Client: This site is a strand edge lined with hydrophobic and charged side chains, with helices alongside. How does a nanobody satisfy exposed backbone groups and that mixed chemistry at once? The target is a plasmid stabilization system protein from Secundilactobacillus.

Target sequence: MSYKLAITNDAASDLHSIQEYLTEYFGQKTAEKSISKMIAQLQKLEAYPKMGTNAGSIDHQLEPFRYLRDKRNTVFYKIDEGQQRIIIERIFDNRENIIRELNDYFDINISFDDM

Starting nanobody: QVQLVESGGGLVQPGGSLRLSCAASGSNFSINSMGWYRQAPGKQRELVAHIRSGGRTNYADSVKGRFTISRDNAKNTVYLQMNSLKPEDTAVYYCNEAEEYYYISSGQYSSDPISWGQGTQVTVSS

Structure prediction before any mutation:
Amino acid sequence: MSYKLAITNDAASDLHSIQEYLTEYFGQKTAEKSISKMIAQLQKLEAYPKMGTNAGSIDHQLEPFRYLRDKRNTVFYKIDEGQQRIIIERIFDNRENIIRELNDYFDINISFDDM
Amino acid sequence: QVQLVESGGGLVQPGGSLRLSCAASGSNFSINSMGWYRQAPGKQRELVAHIRSGGRTNYADSVKGRFTISRDNAKNTVYLQMNSLKPEDTAVYYCNEAEEYYYISSGQYSSDPISWGQGTQVTVSS
């Protein structure tokens, strides 16, 4: 039985911002292709929910989460075993201060040393 | 655990106004949707107003144009401004926090309740 892929409003907004950036700098066709590729990679989580890295290795406050990281982006998600779904929480551009963003988003205090 | 505390209820005459507040503690308020529900004696709890994390609102038909939901993420508080109150608005009003999702394949929106407040009584009577 596979998981269903869900995304939060904040992650959808993150994705929209990434698409706007890519459109401005690389054009609409390139941006659409890049976003489609990202979504296809995320859809692999439906079959392989644990393929991301356990975020507890960064800090114990992140133990509920996992992340996928590539050259440009880092995707934070959690596995909801009760409803058999993957919840994409946020999608960061790697140029951001991701630890600061996580601290603000989750109202926690993680050290900057580990990202 | 998220805890929600409602305030601002009371007795008011028809045509009057009240402002309800709901303070959230221990929550990721800025990423969650918030709602106001009400329950009159002998009736089922019904949605009054809902506000998404991004500020998008929706209202029950019976309160449109009279009630306004708003949120202050800096104070972790959601408000319900109730104007032109009617006796039919008499109920216990509950604040709710819910996580927002949508499913990639279907595009369907979902909202999963996290917690409910204890409620605040609003009575509209002469």
């Amino acid at each position: 039985m596979s998981y269903k892929l869900a995304i939060t409003n904040d992650a959808a907004s993150d994705l929209h911002s990434i698409q706007e950036y890519l459109t401005e700098y690389f054009g609409q066709k390139t941006a659409e292709k890049s976003i489609s590729k990202m979504i296809a990679q995320l859809q692999k989580l439906e079959a392989y929910p644990k393929m991301g890295t356990n975020a507890g290795s960064i800090d114990h406050q992140l133990e509920p989460f996992r992340y996928l990281r590539d050259k440009r982006n880092t995707v934070f998600y959690k596995i909801d075993e009760g409803q058999q779904r993957i919840i994409i929480e946020r999608i960061f551009d790697n140029r951001e201060n991701i630890i600061r963003e996580l601290n603000d988003y989750f109202d926690i205090n993680i050290s900057f040393d580990d990202m | 655990q998220v805890q929600l505390v409602e305030s601002g209820g009371g007795l008011v005459q028809p045509g009057g106004s009240l402002r309800l507040s709901c303070a959230a503690s221990g929550s990721n308020f800025s990423i969650n949707s918030m709602g106001w529900y009400r329950q009159a004696p002998g009736k089922q709890r019904e949605l009054v107003a809902h506000i998404r994390s991004g500020g998008r609102t929706n209202y029950a038909d019976s309160v449109k144009g009279r009630f306004t939901i708003s949120r202050d993420n800096a104070k972790n508080t959601v408000y319900l401004q109730m104007n032109s109150l009617k006796p039919e608005d008499t109920a216990v009003y509950y604040c709710n926090e819910a996580e927002e999702y949508y499913y990639i394949s279907s595009g369907q929106y979902s909202s999963d309740p996290i917690s409910w407040g204890q409620g605040t009584q609003v009575t509209v009577s002469s």

Consultant: All structures and binding effects here are computed, and only experiments could confirm them. Numbering is sequential along each chain, without an antibody scheme. The binder's CDR3 loop lies along the target's strand, where its Tyr102 and Ile104 form backbone hydrogen bonds with target Ile7 and Leu5. Each variant is compared with the working design, the best so far.

Client: What do the replacements I104W and D112E do? Binder Ile104 rests against target Leu5 and Ile7, while binder Asp112 hydrogen-bonds to target Gln83 and forms a salt bridge with Arg85.

Consultant: Predicted affinity decreases, and no reliable binding arrangement emerges. Tryptophan may crowd the strand, or the longer glutamate may misplace its charge. We keep the starting design.

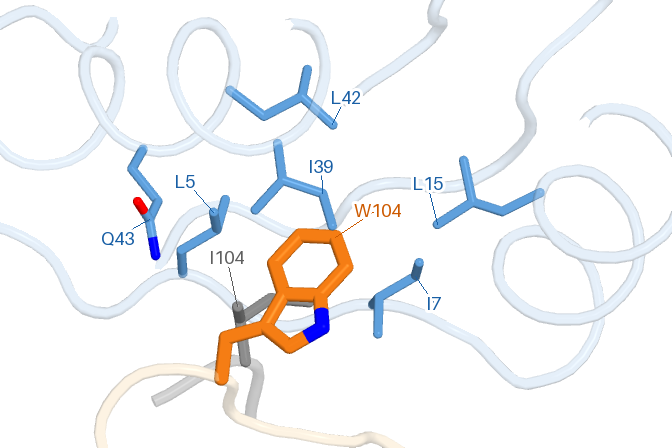
I104W near target Leu5, Ile7 and Ile39, with the old side chain gray, the new one orange and target residues blue. In every panel, a dashed line is a polar contact in that particular model; a bond that most other predictions lack is treated as absent in the text.

Client: And Y103R alone? Binder Tyr103 lies across target Lys4, Ala6 and Arg85, hydrogen-bonding to the arginine.

Consultant: There is a large decrease in predicted affinity, and the binder's placement becomes uncertain. Arginine probably suffers twice, by losing the flat ring and bringing positive charge between two positive target residues.

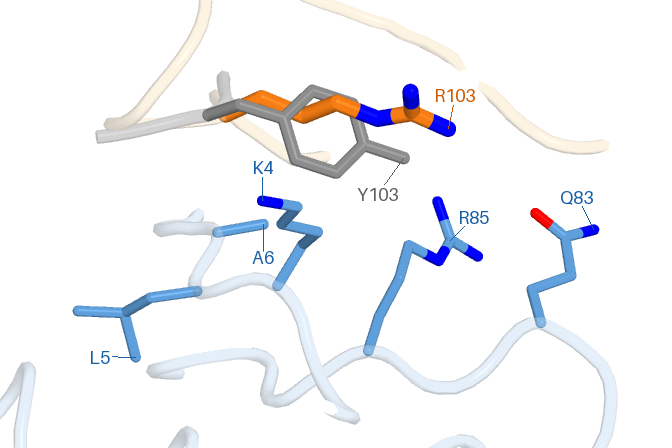
Y103R beside target Lys4, Ala6 and Arg85.

Client: What about E99R with S105R? Binder Glu99 has no lasting contact, and Ser105 only grazes target Gln43 and Glu46.

Consultant: Predicted affinity increases, making this the working design. Arg99 forms a salt bridge with target Glu89, and Arg105 another with target Glu46. Binder Asn28 also hydrogen-bonds to the backbone of target Tyr105. Long positive side chains seem to reach acids that previously lacked partners, though their contributions cannot be separated.

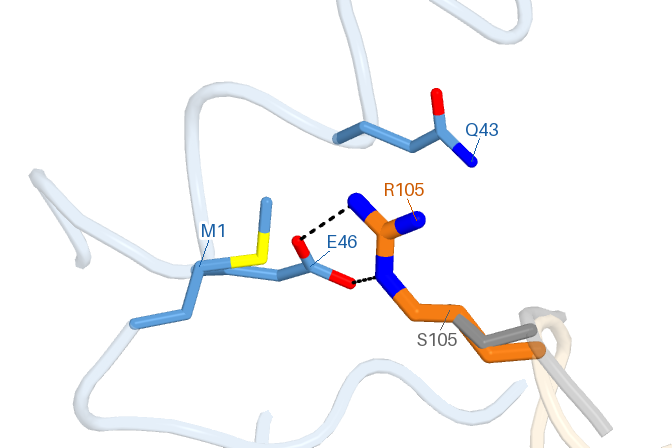
S105R near target Gln43 and Glu46.

Client: Suppose we combine I31L, Y103D and P113I. Binder Ile31, in CDR1, touches target Asp10 and Tyr105. Tyr103 covers the target's Lys4, Ala6 and Arg85, and Pro113 has no regular partner.

Consultant: The combination decreases predicted affinity and yields no trustworthy model of the complex. Losing the tyrosine ring is a plausible cause, but three simultaneous replacements leave that open.

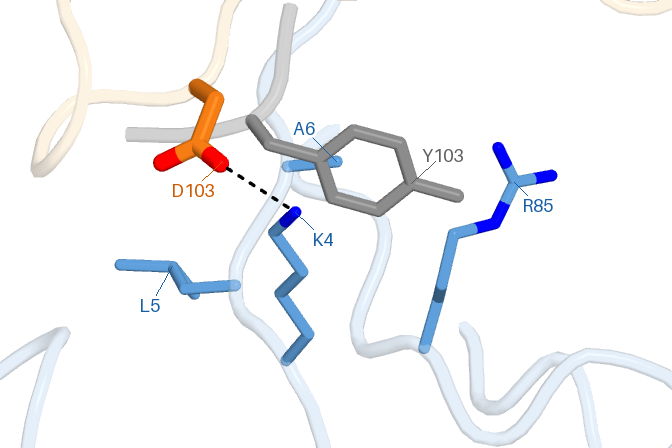
Y103D with target Lys4, Leu5, Ala6 and Arg85.

Client: And just I31L and Y103D, giving up the same contacts but retaining Pro113?

Consultant: Predicted affinity again decreases against the working design. Leu31 touches target Asn9 and Asp10, and its backbone bonds to Asn9, but Asp103 only skims target Lys4, Leu5 and Ala6. Binder Asn28 loses its hydrogen bond, and binder Tyr101 stops packing against target Arg85. Negative charge might seem ideal here, yet aspartate is probably too small to replace the ring's coverage.

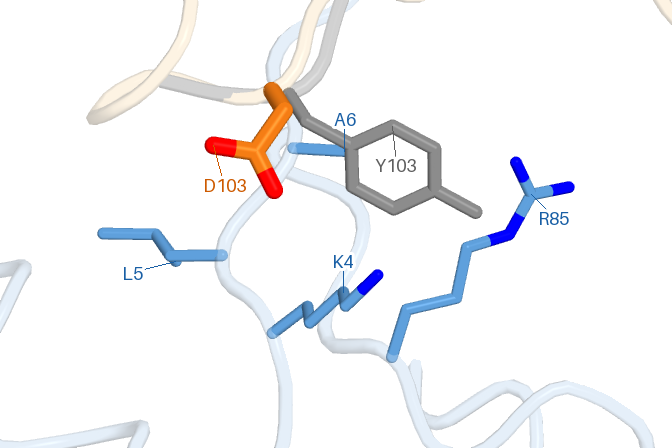
Y103D near target Lys4, Ala6 and Arg85.

Client: How do Y102V, I104D and R105K fare? Binder Tyr102 pairs with target Ile7, Ile104 pairs with Leu5 and touches both, and Arg105 bridges to target Glu46.

Consultant: Predicted affinity decreases sharply, with no dependable docking position. Placing aspartate against hydrophobic side chains would strip water from a charge without compensation. That is my main suspect, although the other replacements may contribute.

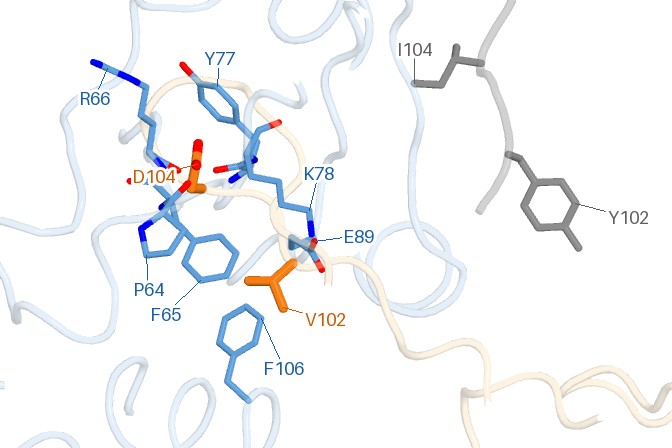
Y102V and I104D, with the variant overlaid on the earlier design's pose and target residues including Phe65, Arg66 and Tyr77 drawn.

Client: What of I31L, R56I and S111D? Binder Ile31 meets target Asp10 and Tyr105, while Arg56 and Ser111 make no consistent contact.

Consultant: These increase predicted affinity, and all three enter the working design. Leu31 touches target Asp10 and bonds through its backbone to Asn9, while Ile56 and Asp111 stay unengaged. Binder Glu100 gains a backbone pairing with target Asn9, and Arg99 settles against target Thr8, though Asn28 loses its bond. A better fit around Asn9 may explain the gain. It also points to Y103D as the liability when it accompanied I31L.

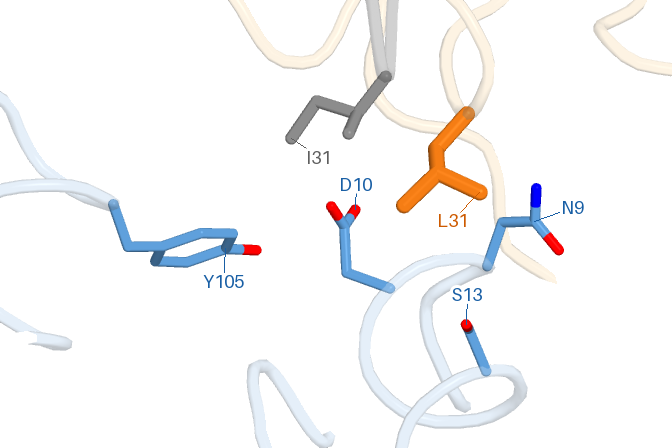
I31L among target Asn9, Asp10, Ser13 and Tyr105.

Client: Consider E100T, I104V and D112N. Binder Glu100 packs and hydrogen-bonds with target Asn9, Ile104 sits on target Leu5 and Ile7, and Asp112 bridges to target Arg85.

Consultant: The result is a steep decrease in predicted affinity. Val104 preserves the strand contacts and adds target Gln43, but Thr100 hardly reaches the target. Asn112 trades the salt bridge for a hydrogen bond to target Gln83. Binder Tyr101 gains packing yet loses its bond to Arg85, and Leu31 loses its bond to Asn9. Weakening both polar anchors probably outweighs the added packing.

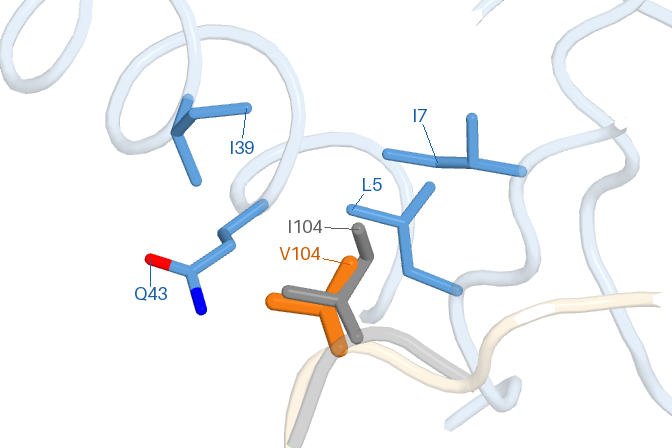
I104V near target Leu5, Ile7, Ile39 and Gln43.

Client: What happens with G54D and P113I? Neither binder residue maintains contact with the target.

Consultant: Predicted affinity increases, so both are carried forward. Neither new side chain engages the target either. Elsewhere, binder Asn28 bonds to target Asp10, Leu31 packs against Asn9, and Tyr101 against Thr8. An effect on loop shape is conceivable, but the contacts do not establish a cause.

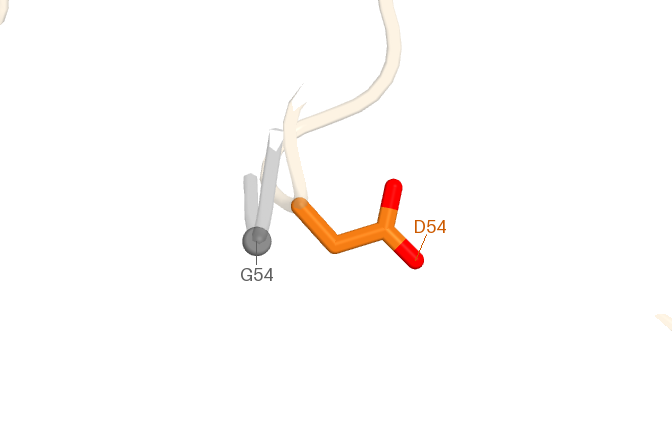
G54D, with no target residue near enough to be drawn.

Client: How about L31I with R105G? Binder Leu31 bonds to target Asn9 and touches it and Asp10, and Arg105 holds target Glu46.

Consultant: This pair decreases predicted affinity. Ile31 keeps only the backbone bond, and glycine has no side chain to offer Glu46. Binder Asn28, Arg99 and Glu100 each lose a contact, while Asp112 approaches target Asp80, a like charge. Both ends of the interface appear to loosen.

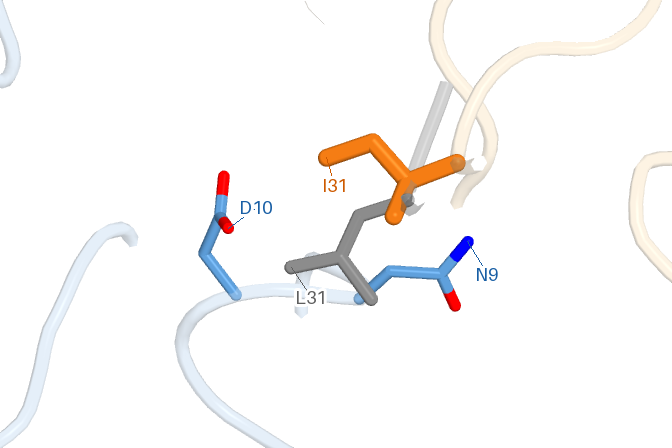
L31I beside target Asn9 and Asp10.

Client: And S33A with R105S? Binder Ser33 has no persistent partner, whereas Arg105 has the Glu46 salt bridge.

Consultant: Here predicted affinity decreases. Ala33 remains uninvolved and Ser105 just brushes target Glu46, although binder Tyr101 picks up target Ile87. The missing salt bridge is the likeliest explanation, since serine has neither the reach nor the charge.

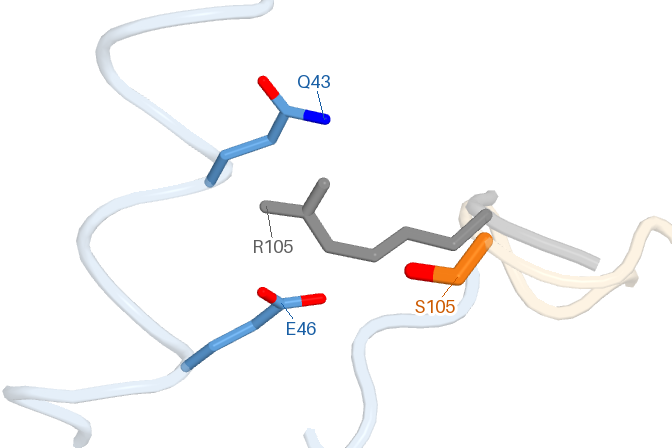
R105S near target Gln43 and Glu46.

Client: What do L31F and S53F bring? Binder Leu31 lies against target Asn9 and Asp10, and Ser53, in CDR2, hydrogen-bonds to Asn9.

Consultant: They bring a decrease in predicted affinity. Phe31 keeps leucine's contacts and adds target Ser13, but Phe53 can only press against Asn9. Binder Glu100 loses its backbone pairing there, and Asn28 and Arg99 also lose contacts, while Tyr101 and Tyr102 gain some. This polar patch seems to value hydrogen bonds above extra hydrophobic surface.

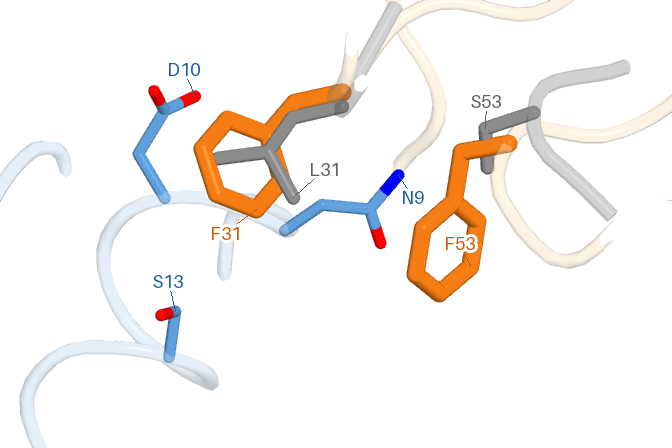
L31F and S53F around target Asn9, Asp10 and Ser13.

Client: What about Y102H by itself? Binder Tyr102 pairs backbone to backbone with target Ile7.

Consultant: Predicted affinity increases, and His102 joins the working design. The backbone pairing survives, while neighboring Tyr101 shifts its packing from target Arg85 to Ile87. The gain belongs to this replacement, but the contacts do not clearly explain it. Perhaps the smaller ring lets the loop settle better.

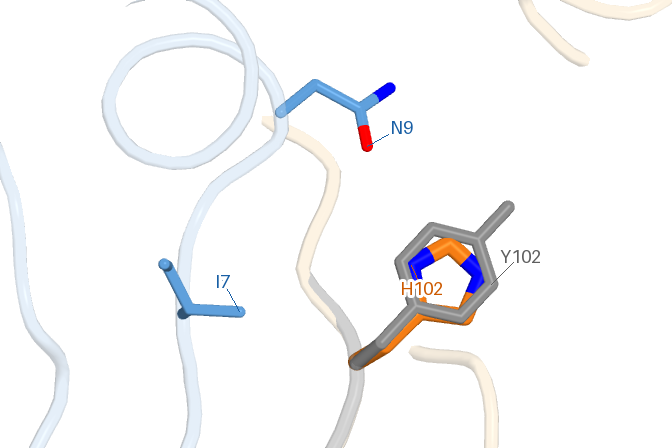
Y102H alongside target Ile7 and Asn9.

Client: Take I104Y with R105G. Binder Ile104 covers target Leu5 and Ile7, and Arg105 pairs with target Glu46.

Consultant: Together they decrease predicted affinity. Tyr104 keeps the backbone bond and packing with Leu5, but exchanges Ile7 for target Ile39 and Gln43. Gly105 contacts nothing steadily. Binder Arg99 regains a salt bridge to target Glu89, which had lapsed, but that apparently cannot offset the losses.

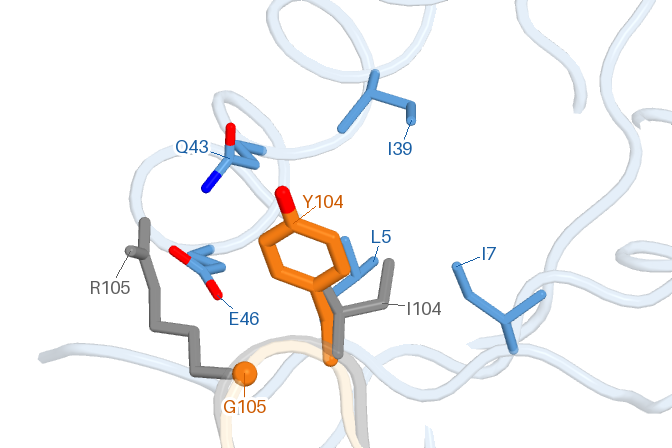
I104Y and R105G near target Leu5, Ile7, Ile39, Gln43 and Glu46.

Client: And I104Y with R99V instead? Ile104 has those same strand contacts. Binder Arg99 packs against target Thr8 and Tyr105, hydrogen-bonding to that tyrosine's backbone and side chain.

Consultant: Predicted affinity decreases. Tyr104 touches target Leu5, Ile7, Ile39 and Gln43, but Val99 retains only Thr8. Binder Gln1 stops packing against target Asp107, and Tyr101 moves from Ile87 back to Arg85. Valine cannot supply arginine's hydrogen bonds, which probably matters, though the bulkier Tyr104 may also cost something.

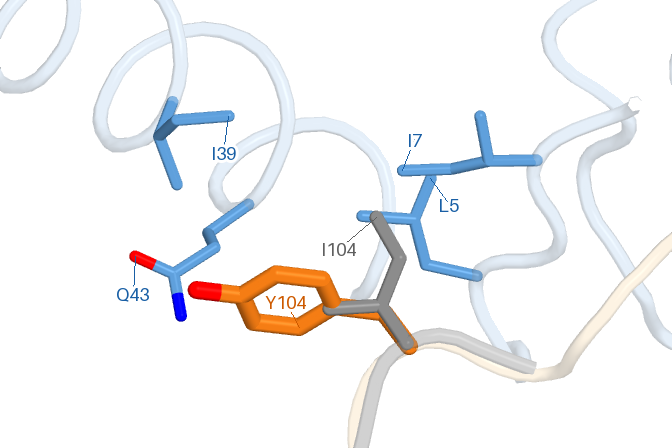
I104Y among target Leu5, Ile7, Ile39 and Gln43.

Client: How does R99F with D112E compare? Binder Arg99 engages target Thr8 and Tyr105, and Asp112 bridges to target Arg85.

Consultant: A large decrease in predicted affinity follows. Glu112 keeps the salt bridge, but Phe99 finds no stable contact. Binder Tyr101 again swaps target Ile87 for Arg85, and Arg105 adds packing against target Glu46. Losing arginine's network looks like the main cost, although glutamate is not cleared.

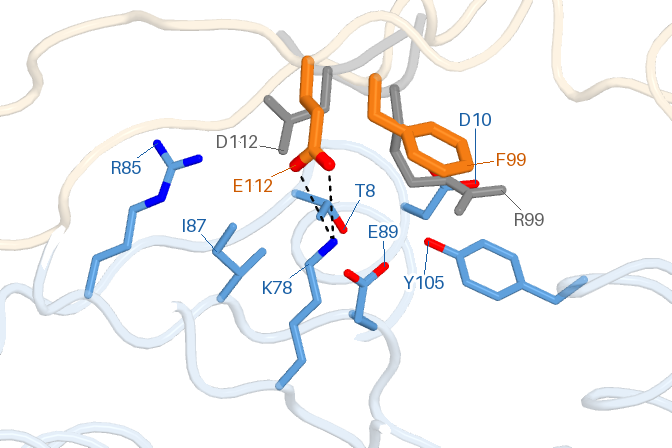
R99F and D112E with target Thr8, Arg85, Glu89 and Tyr105.

Client: What about R99Q, R105F and D112S? Those binder residues hold target Thr8 and Tyr105, Glu46, and Arg85, respectively.

Consultant: Predicted affinity decreases greatly. Gln99 touches target Thr8 and hydrogen-bonds to Glu89 and Tyr105. Phe105 spreads over target Leu5, Ile39, Gln43 and Glu46, while Ser112 scarcely meets Arg85. Binder Ser53 loses its bond to target Asn9, and packing shifts elsewhere. Two salt bridges disappear, and the neutral contacts seem a poor substitute.

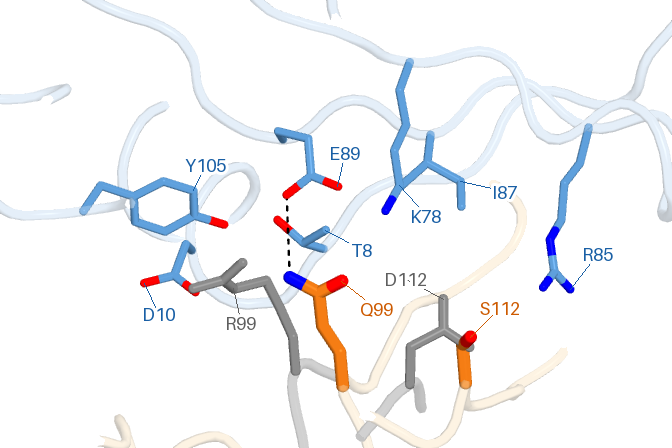
R99Q and D112S with target Thr8, Arg85, Glu89 and Tyr105.

Client: Which design comes out best overall?

Consultant: The working design carrying I31L, G54D, R56I, E99R, Y102H, S105R, S111D and P113I. Its predicted affinity is far higher than at the start, and its interface is modelled with confidence.

Final sequence: QVQLVESGGGLVQPGGSLRLSCAASGSNFSLNSMGWYRQAPGKQRELVAHIRSDGITNYADSVKGRFTISRDNAKNTVYLQMNSLKPEDTAVYYCNEAREYHYIRSGQYSDDIISWGQGTQVTVSS

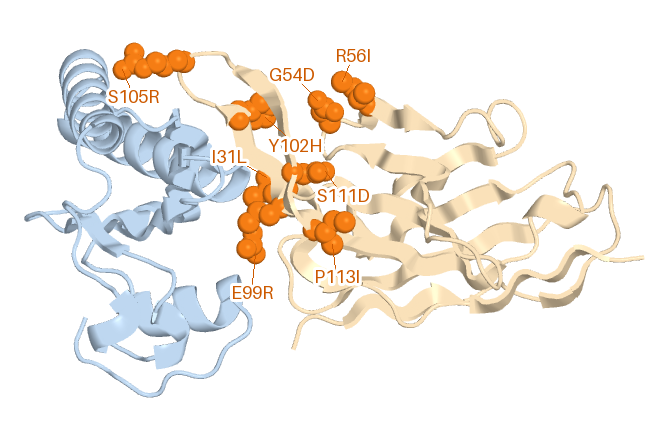
The whole final complex, with the target pale blue, the binder pale orange and side chains that differ from the start as orange spheres.

Client: So what does this target want from a binder?

Consultant: The predictions favor a CDR3 whose backbone pairs with target Leu5, Ile7 and Asn9 through binder positions 104, 102 and 100. They favor a compact hydrophobic side chain such as isoleucine at 104, histidine over tyrosine at 102, and tyrosines at 101 and 103 covering the strands and bonding to target Arg85.

Around that core, they favor binder Arg105 facing target Glu46, Asp112 facing target Arg85, and Arg99 reaching target Thr8 and Tyr105. Target Asn9 is best served by hydrogen bonds from binder Glu100, Ser53 and the backbone of Leu31.

They disfavor either charge at binder position 103, charge or large rings at 104, and trading the polar anchors for short or hydrophobic side chains. Only Y103R and Y102H stand alone as replacements, so the other preferences are inferences from combinations.